Mutating an antibody Fv against an HTH arsR-type domain

The target is an HTH arsR-type domain-containing protein from Parcubacteria group bacterium Athens0714_16: MIEAKQFKKVETSIKAVANYRRLAIISLIKKNGEMSVGNIAEELRISIQSVSRHLKLLERADVLSSDQRGPLVYYFLNKPLSNFVSNIVSTL

The starting Fv, numbered sequentially along each chain (H: heavy, L: light; target residues have no prefix): VH: QVHLVQSGAEVKKPGASVKVSCKASGYTFTYYVFHWVRQAPGQRLEWMGWIQMDSGDTRYSQKFQDRVTITRDTSASTAYMELSSLRSEDTAVYYCALEIIGSPHPGFEIWGQGTMVTVSS VL: DIVMTQSPDSLAVSLGERATINCKSSQNLLSEHSRRNFLAWYQQKPGQPPKLLFYWASRRESGVPDRFSGSGSGTDFTLTISSLQAEDVAVYYCHQNWGKDSTFGGGTKVEIK

Co-folded model of the target and the binder:
Amino acid sequence: MIEAKQFKKVETSIKAVANYRRLAIISLIKKNGEMSVGNIAEELRISIQSVSRHLKLLERADVLSSDQRGPLVYYFLNKPLSNFVSNIVSTL
Amino acid sequence: QVHLVQSGAEVKKPGASVKVSCKASGYTFTYYVFHWVRQAPGQRLEWMGWIQMDSGDTRYSQKFQDRVTITRDTSASTAYMELSSLRSEDTAVYYCALEIIGSPHPGFEIWGQGTMVTVSS
Amino acid sequence: DIVMTQSPDSLAVSLGERATINCKSSQNLLSEHSRRNFLAWYQQKPGQPPKLLFYWASRRESGVPDRFSGSGSGTDFTLTISSLQAEDVAVYYCHQNWGKDSTFGGGTKVEIK
Repeated sequence: MIEAKQFKKVETSIKAVANYRRLAIISLIKKNGEMSVGNIAEELRISIQSVSRHLKLLERADVLSSDQRGPLVYYFLNKPLSNFVSNIVSTL
Repeated sequence: QVHLVQSGAEVKKPGASVKVSCKASGYTFTYYVFHWVRQAPGQRLEWMGWIQMDSGDTRYSQKFQDRVTITRDTSASTAYMELSSLRSEDTAVYYCALEIIGSPHPGFEIWGQGTMVTVSS
Repeated sequence: DIVMTQSPDSLAVSLGERATINCKSSQNLLSEHSRRNFLAWYQQKPGQPPKLLFYWASRRESGVPDRFSGSGSGTDFTLTISSLQAEDVAVYYCHQNWGKDSTFGGGTKVEIK
């Protein structure tokens, strides 16, 4: 039996990566291994509020995970990644 | 080019409180983490706590959590550390130091000049 | 809390000779994601605030002389002064910013023999 609800996770993943700023964030994190919110904001020259919103979307979609080190939160690529997200990340 | 300027030396009696200020000036991000670190004469550096300037979130060392309060004034780019119920062993130099949220590394590049607090009868 | 243990507590070294300072952390400070250690070294001279020498264990801060080097990973770290100069007389501290609390080592006082 196929229920429409089973596609909600896939929809979330597609929406999460369908944004050029979120793709830039993923690319930076891939390059550096991990980055703090402030470090990303400085590199992309956008506000910390905007970066934080994008990071939360990516984390909710299981693209990123986070860990707190001292007062700062560091983001890194989730392990594992879905096949879809992994394919997108490989092109970045 | 961020500079930290701390308030002047204090002399206090046992049982009193002291409030030390630390003002950041120069080029700044909106977001700093101020750390407070003290050093008794001839002794090691002792971390006391931090405050995130943006959120006001704090964390205190377990040793000091019952007596320390760290606050901020974001419009003045200033953090404050208040230590209550002072004892003679609280005689120390009190430093503030910055962890800049936009910095690529977690080291404390920028330190205030220190504030001597003397607690004596 | 993460305990930082420095050794020795003090050392006396002849001018031009090597000084070696060890720092041990009670927990791993290496991030598997970036391969960076959340460990810094500071120099403190009398009457002055600490001065950052190294971050990420081995990355030299601007203006720090080449005779200083930082090494190690995980839980064991070393600060080395290859040829001690008179101006290097100071107390040296290691520092971790991985855990919930930021903690310093006990310090190592370096003197001229």

Every structure and binding outcome here comes from computation, not experiment.

Step 1. H:I101V and H:G102Y change CDR-H3, where the isoleucine rests against L72 and the glycine skims G38, N39 and E42. Predicted binding is about unchanged, so the starting design remains the template. The valine only grazes L72, while the tyrosine meets E42, H:S103 hydrogen-bonds to E42, and H:P104 reaches N39 and L72. Gains and losses may cancel.

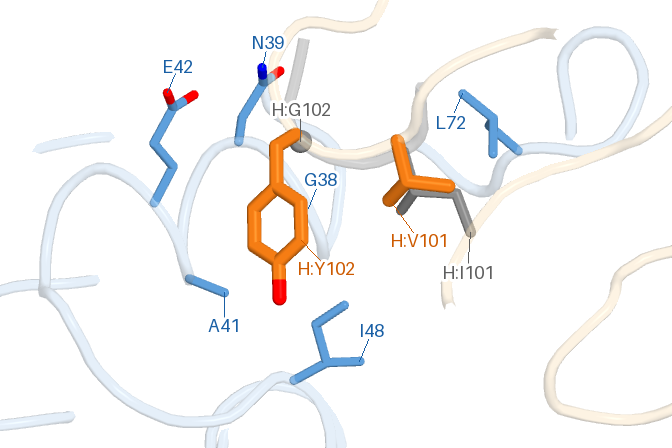
H:I101V and H:G102Y near G38, N39, E42 and L72, with old side chains gray, new ones orange and target residues blue. These views use one predicted model apiece and draw its polar contacts as dashes; a bond that most other predictions lack is treated as absent in the text.

Step 2. H:Y31I (CDR-H1) and H:W50V (CDR-H2) replace aromatics touching I48 and P71, respectively. The pair is predicted to bind worse. The valine keeps P71, but the isoleucine hardly reaches I48. Despite a new backbone hydrogen bond from L:N97 to G70, neighbors lose contacts with P71 and L72, suggesting that smaller side chains loosen the fit.

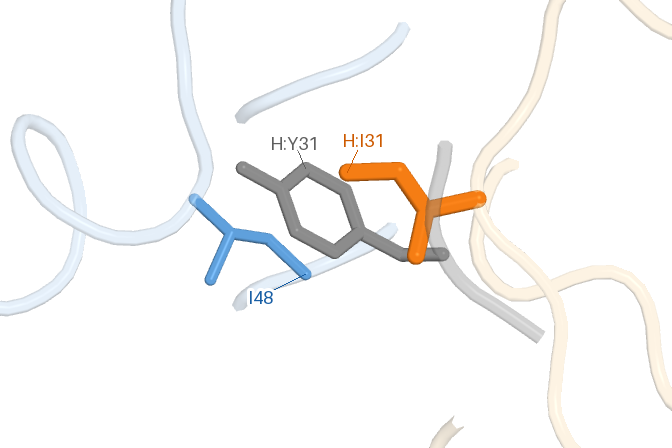
H:Y31I beside I48, with the old binder laid onto the new pose.

Step 3. H:P104A alters a CDR-H3 proline grazing N39, and L:F38L removes a CDR-L1 ring lying against R69 and Y74. This variant is predicted to bind far worse and has no reliable pose. Losing either proline's rigidity or the aromatic surface could be responsible.

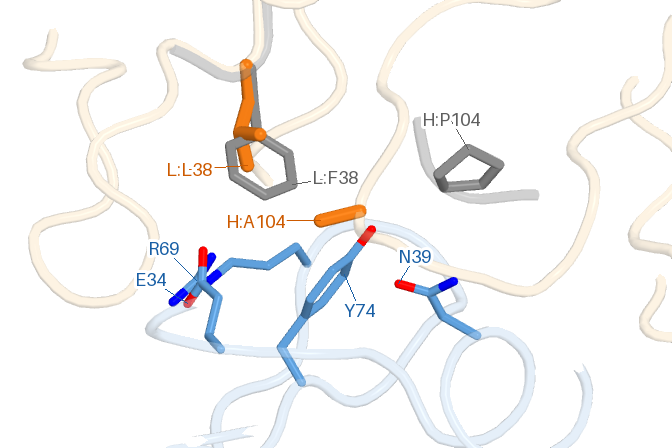
H:P104A and L:F38L laid onto the template's pose, near E34, N39, R69 and Y74.

Step 4. H:P104F enlarges the same proline near N39, while L:S31N replaces a CDR-L1 serine hydrogen-bonded to E34. Predicted binding is far worse, with no trustworthy placement on the target. Both replacements of H:P104 remove its backbone constraint, which may matter, but neither comes alone.

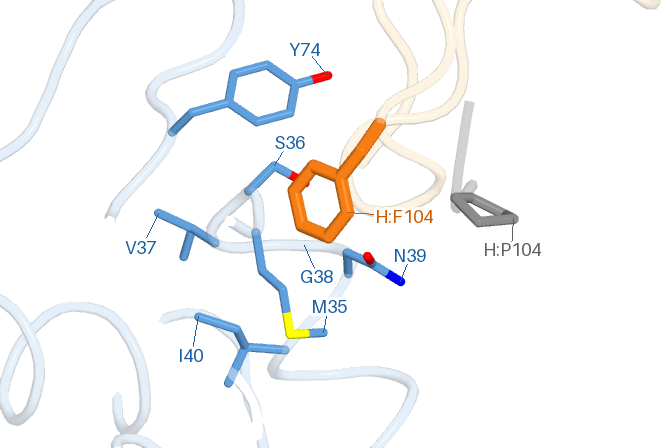
H:P104F laid onto the template's pose, near S36, G38, N39 and Y74.

Step 5. L:S31N returns at the E34 contact, now with L:G99D in CDR-L3, where glycine makes a backbone hydrogen bond with G70. The Fv is predicted to bind far worse, and its pose is uncertain. Asparagine may be too long to copy serine's bond, or aspartate may disturb the glycine's backbone shape.

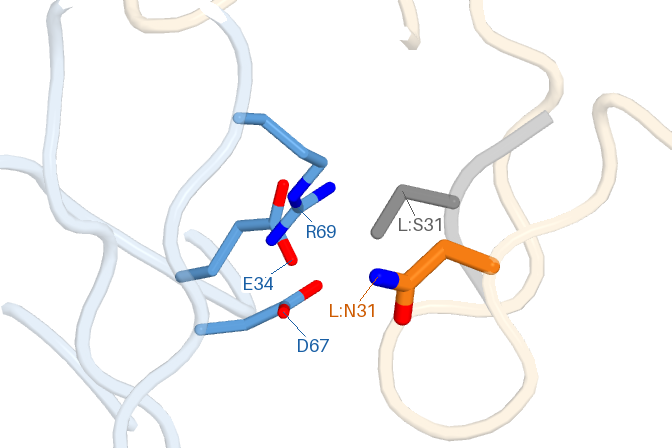
L:S31N near E34, D67 and R69.

Step 6. L:R36K changes a CDR-L1 arginine brushing N32, and L:N97L a CDR-L3 asparagine lightly touching R69, G70 and P71. The design is predicted to bind better and becomes the template, carrying both mutations forward. The lysine has no lasting contact and the leucine just grazes R69, but H:W50 now also lies against G70. The target loop may sit more snugly, though neither mutation can be credited alone.

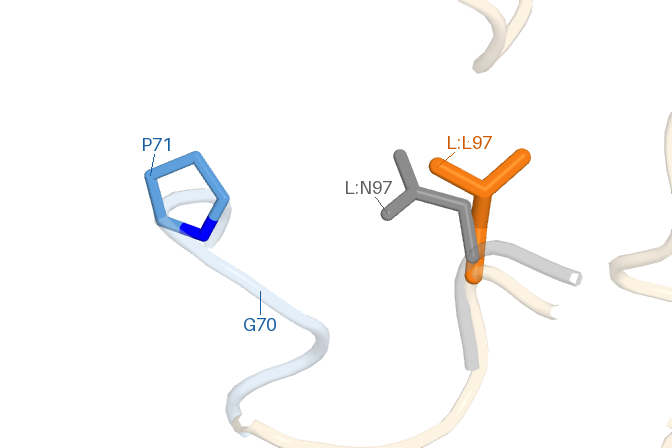
L:N97L near G70 and P71.

Step 7. H:G102E and L:G99A give side chains to two glycines, one skimming G38, N39 and E42, the other bonded to G70. Binding is predicted to be worse. Yet the G70 bond survives, the glutamate touches I48, H:Y31 reaches Q49, and H:S103 gains a backbone hydrogen bond to N39. The contacts do not explain the decline; repulsion from E42 or loop strain might.

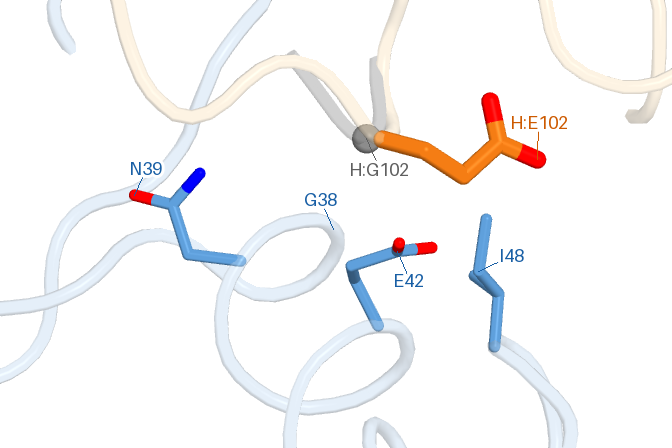
H:G102E near G38, N39, E42 and I48.

Step 8. H:V33A shrinks a CDR-H1 valine touching P71, and L:L97Y enlarges the leucine grazing R69. The result is predicted to bind far worse. Both contacts persist, leaving the cause unclear; alanine may underfill the space beside P71, or tyrosine may crowd its neighbors.

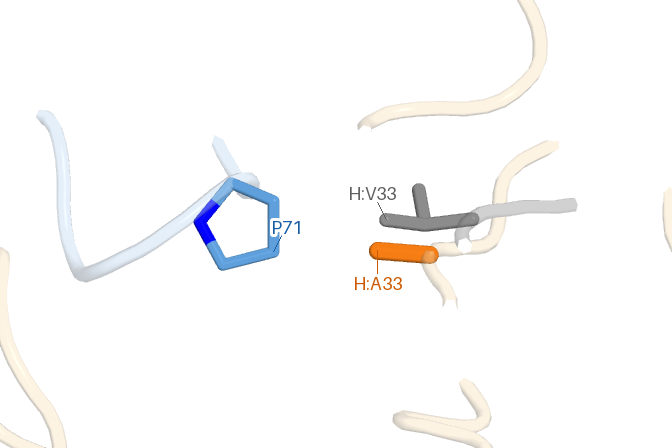
H:V33A beside P71.

Step 9. H:W50Y changes the ring covering G70 and P71, and L:F38L the ring against R69 and Y74. Together they are predicted to bind far worse. The tyrosine keeps both partners and H:Q52 gains packing with P71, but the leucine loses Y74 and L:W98 loses R69. Reduced aromatic cover of these strand residues is a plausible cause.

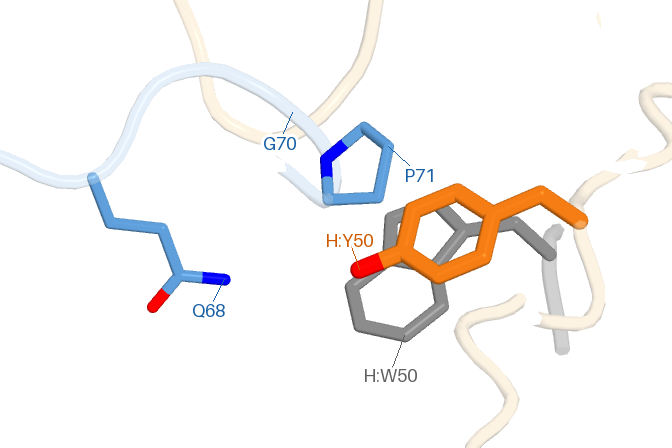
H:W50Y near Q68, G70 and P71.

Step 10. H:Q52H replaces a CDR-H2 glutamine hydrogen-bonded to the P71 backbone, and H:G107S a CDR-H3 glycine with no consistent target contact. This pair is predicted to bind better, and both mutations join the template. Histidine keeps the bond and also lies against P71, so its polar ring probably suits both the carbonyl and the nonpolar ring of proline. The serine still makes no regular contact but could help indirectly.

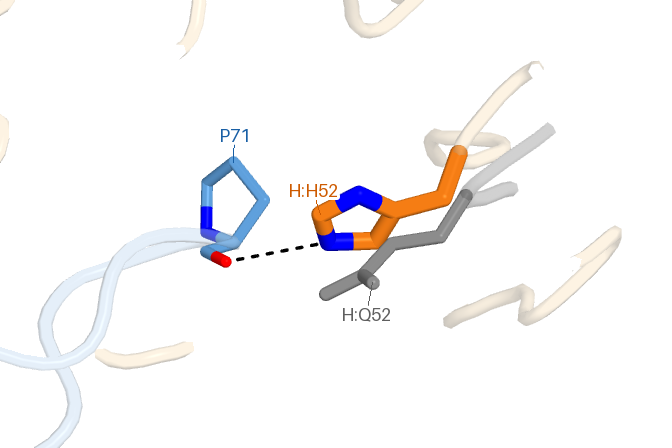
H:Q52H beside P71.

Step 11. H:P106N changes a CDR-H3 proline brushing L72 and Y74, and L:G99S the glycine bonded to G70. Predicted binding becomes far worse. The G70 bond holds, the asparagine hydrogen-bonds to Y74, H:E99 touches P71, and L:K100 reaches Q68. These gains leave the drop unexplained, although losing proline and glycine could alter both loops' preferred shapes.

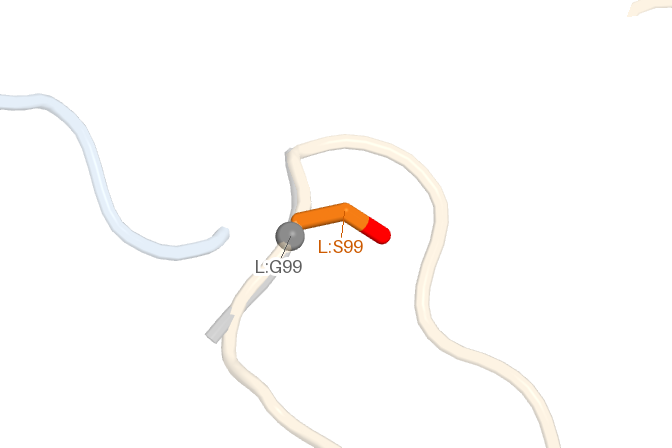
L:G99S, with no target residue close enough to be drawn.

Step 12. H:V33W and H:S103Y put large rings in place of the valine against P71 and a CDR-H3 serine skimming S36 and N39. The variant is predicted to bind far worse. The tryptophan touches P71 and L72, and the tyrosine's backbone bonds to N39, but H:H52 loses P71 entirely and H:I101 loses L72. The added bulk probably displaces these neighbors.

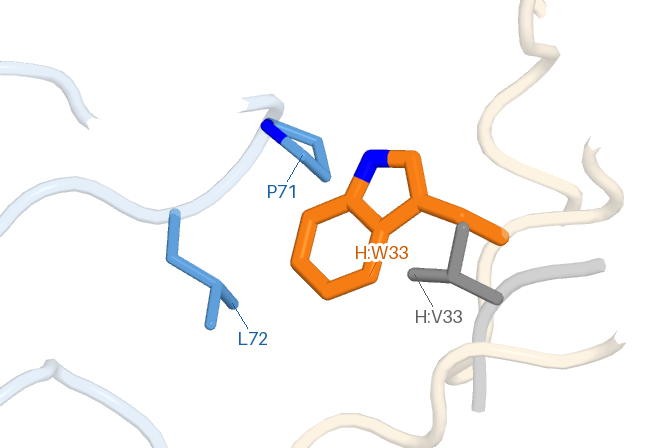
H:V33W beside P71 and L72.

Step 13. L:S31P and L:G99N replace the residues hydrogen-bonded to E34 and G70, respectively. Again the Fv is predicted to bind far worse. The G70 bond remains, and proline touches E34 and R69 but cannot donate a hydrogen bond. L:S34 also loses its bond to E34, and L:H33 its packing there, so a weakened hold on this carboxylate likely contributes.

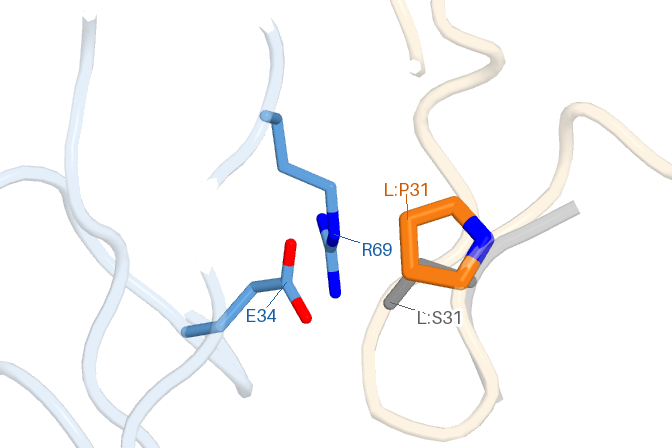
L:S31P near E34 and R69.

Step 14. H:D54Y changes a CDR-H2 aspartate grazing Q49, and H:E99V a CDR-H3 glutamate resting against L72. Predicted binding stays about level, and the template is kept. The tyrosine hydrogen-bonds to Q49, perhaps offsetting the L72 packing lost by both H:V99 and H:I101.

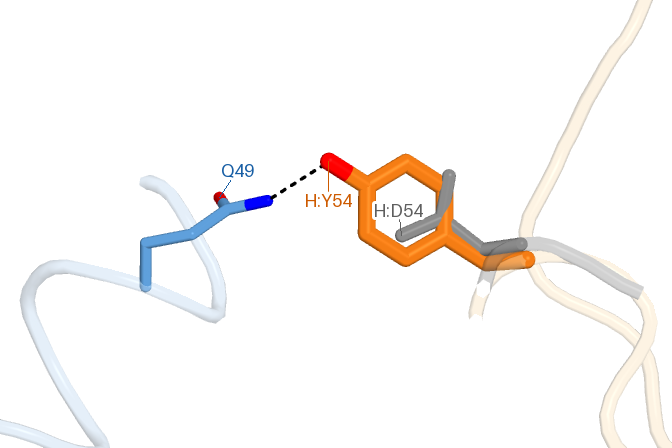
H:D54Y beside Q49.

Step 15. H:G102A alters the glycine near G38, N39 and E42, and L:F38R the ring against R69 and Y74. The design is predicted to bind far worse, without a dependable pose. Since H:102 accepted tyrosine in step 1, suspicion falls on the arginine, which gives up the ring and brings a like charge toward R69.

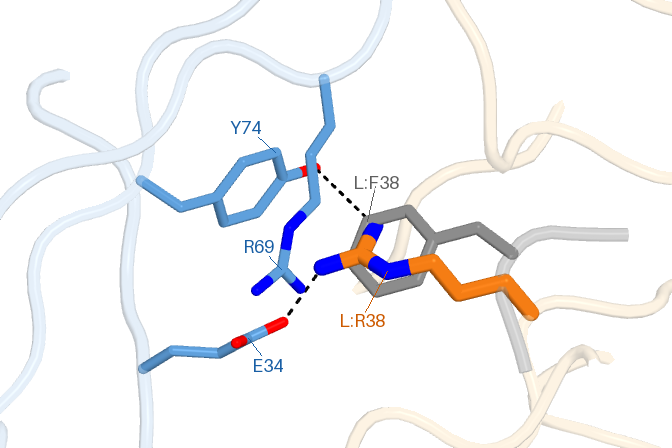
L:F38R near E34, R69 and Y74.

Step 16. H:W50L replaces the tryptophan over G70 and P71, and L:L97D the leucine lightly touching R69 and G70. Binding is predicted to be far worse, and no convincing pose emerges. Leucine offers less flat surface than tryptophan, and aspartate may place a charge in a sheltered spot.

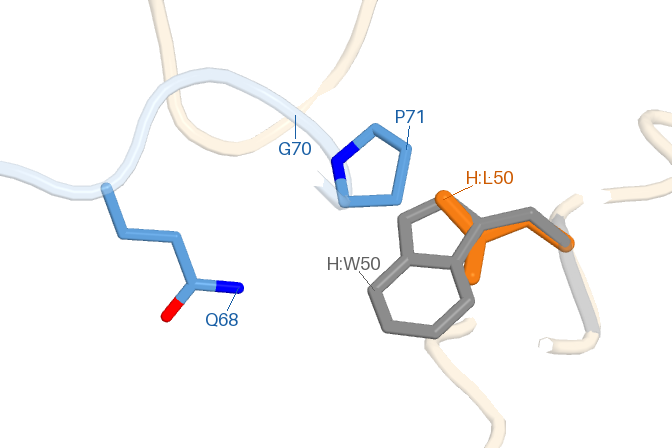
H:W50L laid onto the template's pose, near Q68, G70 and P71.

Step 17. H:Y31H and H:I101H replace the residues against I48 and L72, respectively. The variant is predicted to bind about as well as the template, which stays. Both contacts persist and H:H101 adds G38, suggesting that histidine rings supply enough packing surface here.

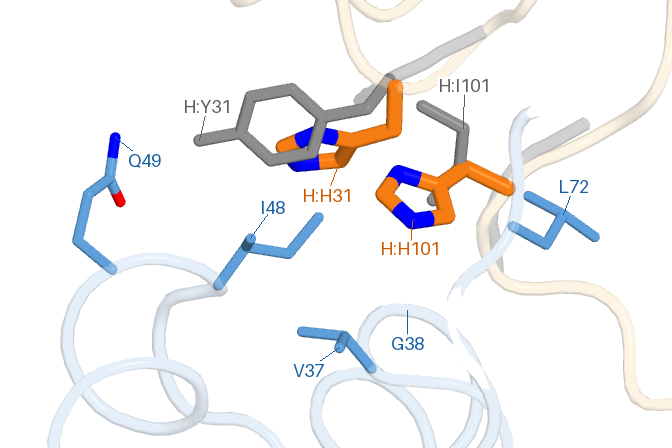
H:I101H and H:Y31H near G38, I48, Q49 and L72.

The best design is the template from step 10, carrying H:Q52H, H:G107S, L:R36K and L:N97L. It is predicted to bind far better than the start, with a confidently modelled interface: VH: QVHLVQSGAEVKKPGASVKVSCKASGYTFTYYVFHWVRQAPGQRLEWMGWIHMDSGDTRYSQKFQDRVTITRDTSASTAYMELSSLRSEDTAVYYCALEIIGSPHPSFEIWGQGTMVTVSS VL: DIVMTQSPDSLAVSLGERATINCKSSQNLLSEHSRKNFLAWYQQKPGQPPKLLFYWASRRESGVPDRFSGSGSGTDFTLTISSLQAEDVAVYYCHQLWGKDSTFGGGTKVEIK

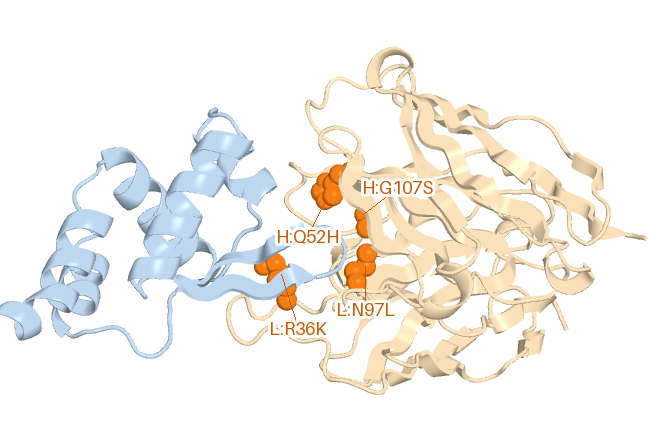
The final complex, with the target pale blue, the binder pale orange and side chains that differ from the start as orange spheres.

The predictions favor a close fit around the target's G70–P71 loop, though paired mutations make each position's role an inference. P71 is enclosed by a compact valine at H:33, histidine at H:35, a broad tryptophan at H:50, and a histidine at H:52 that both packs and hydrogen-bonds. G70 pairs with the backbone of L:G99; every variant with a side chain there is predicted to bind worse, even when the bond survives.

Alongside, the models favor aromatic cover of R69 and Y74 by L:F38, with L:W98 also against R69. E34 takes short hydroxyl donors at L:S31 and L:S34, while L:H33 touches both E34 and F76. The contacts with I48 and L72 look more forgiving, accepting tyrosine or histidine at H:31 and isoleucine, valine or histidine at H:101.

The predictions argue against shrinking H:W50, resizing H:V33, replacing L:F38 or L:S31, putting tyrosine or aspartate in place of L:L97, and removing the CDR-H3 prolines. Extra peripheral contacts bring no predicted gain in these steps, so preserving the central fit comes first.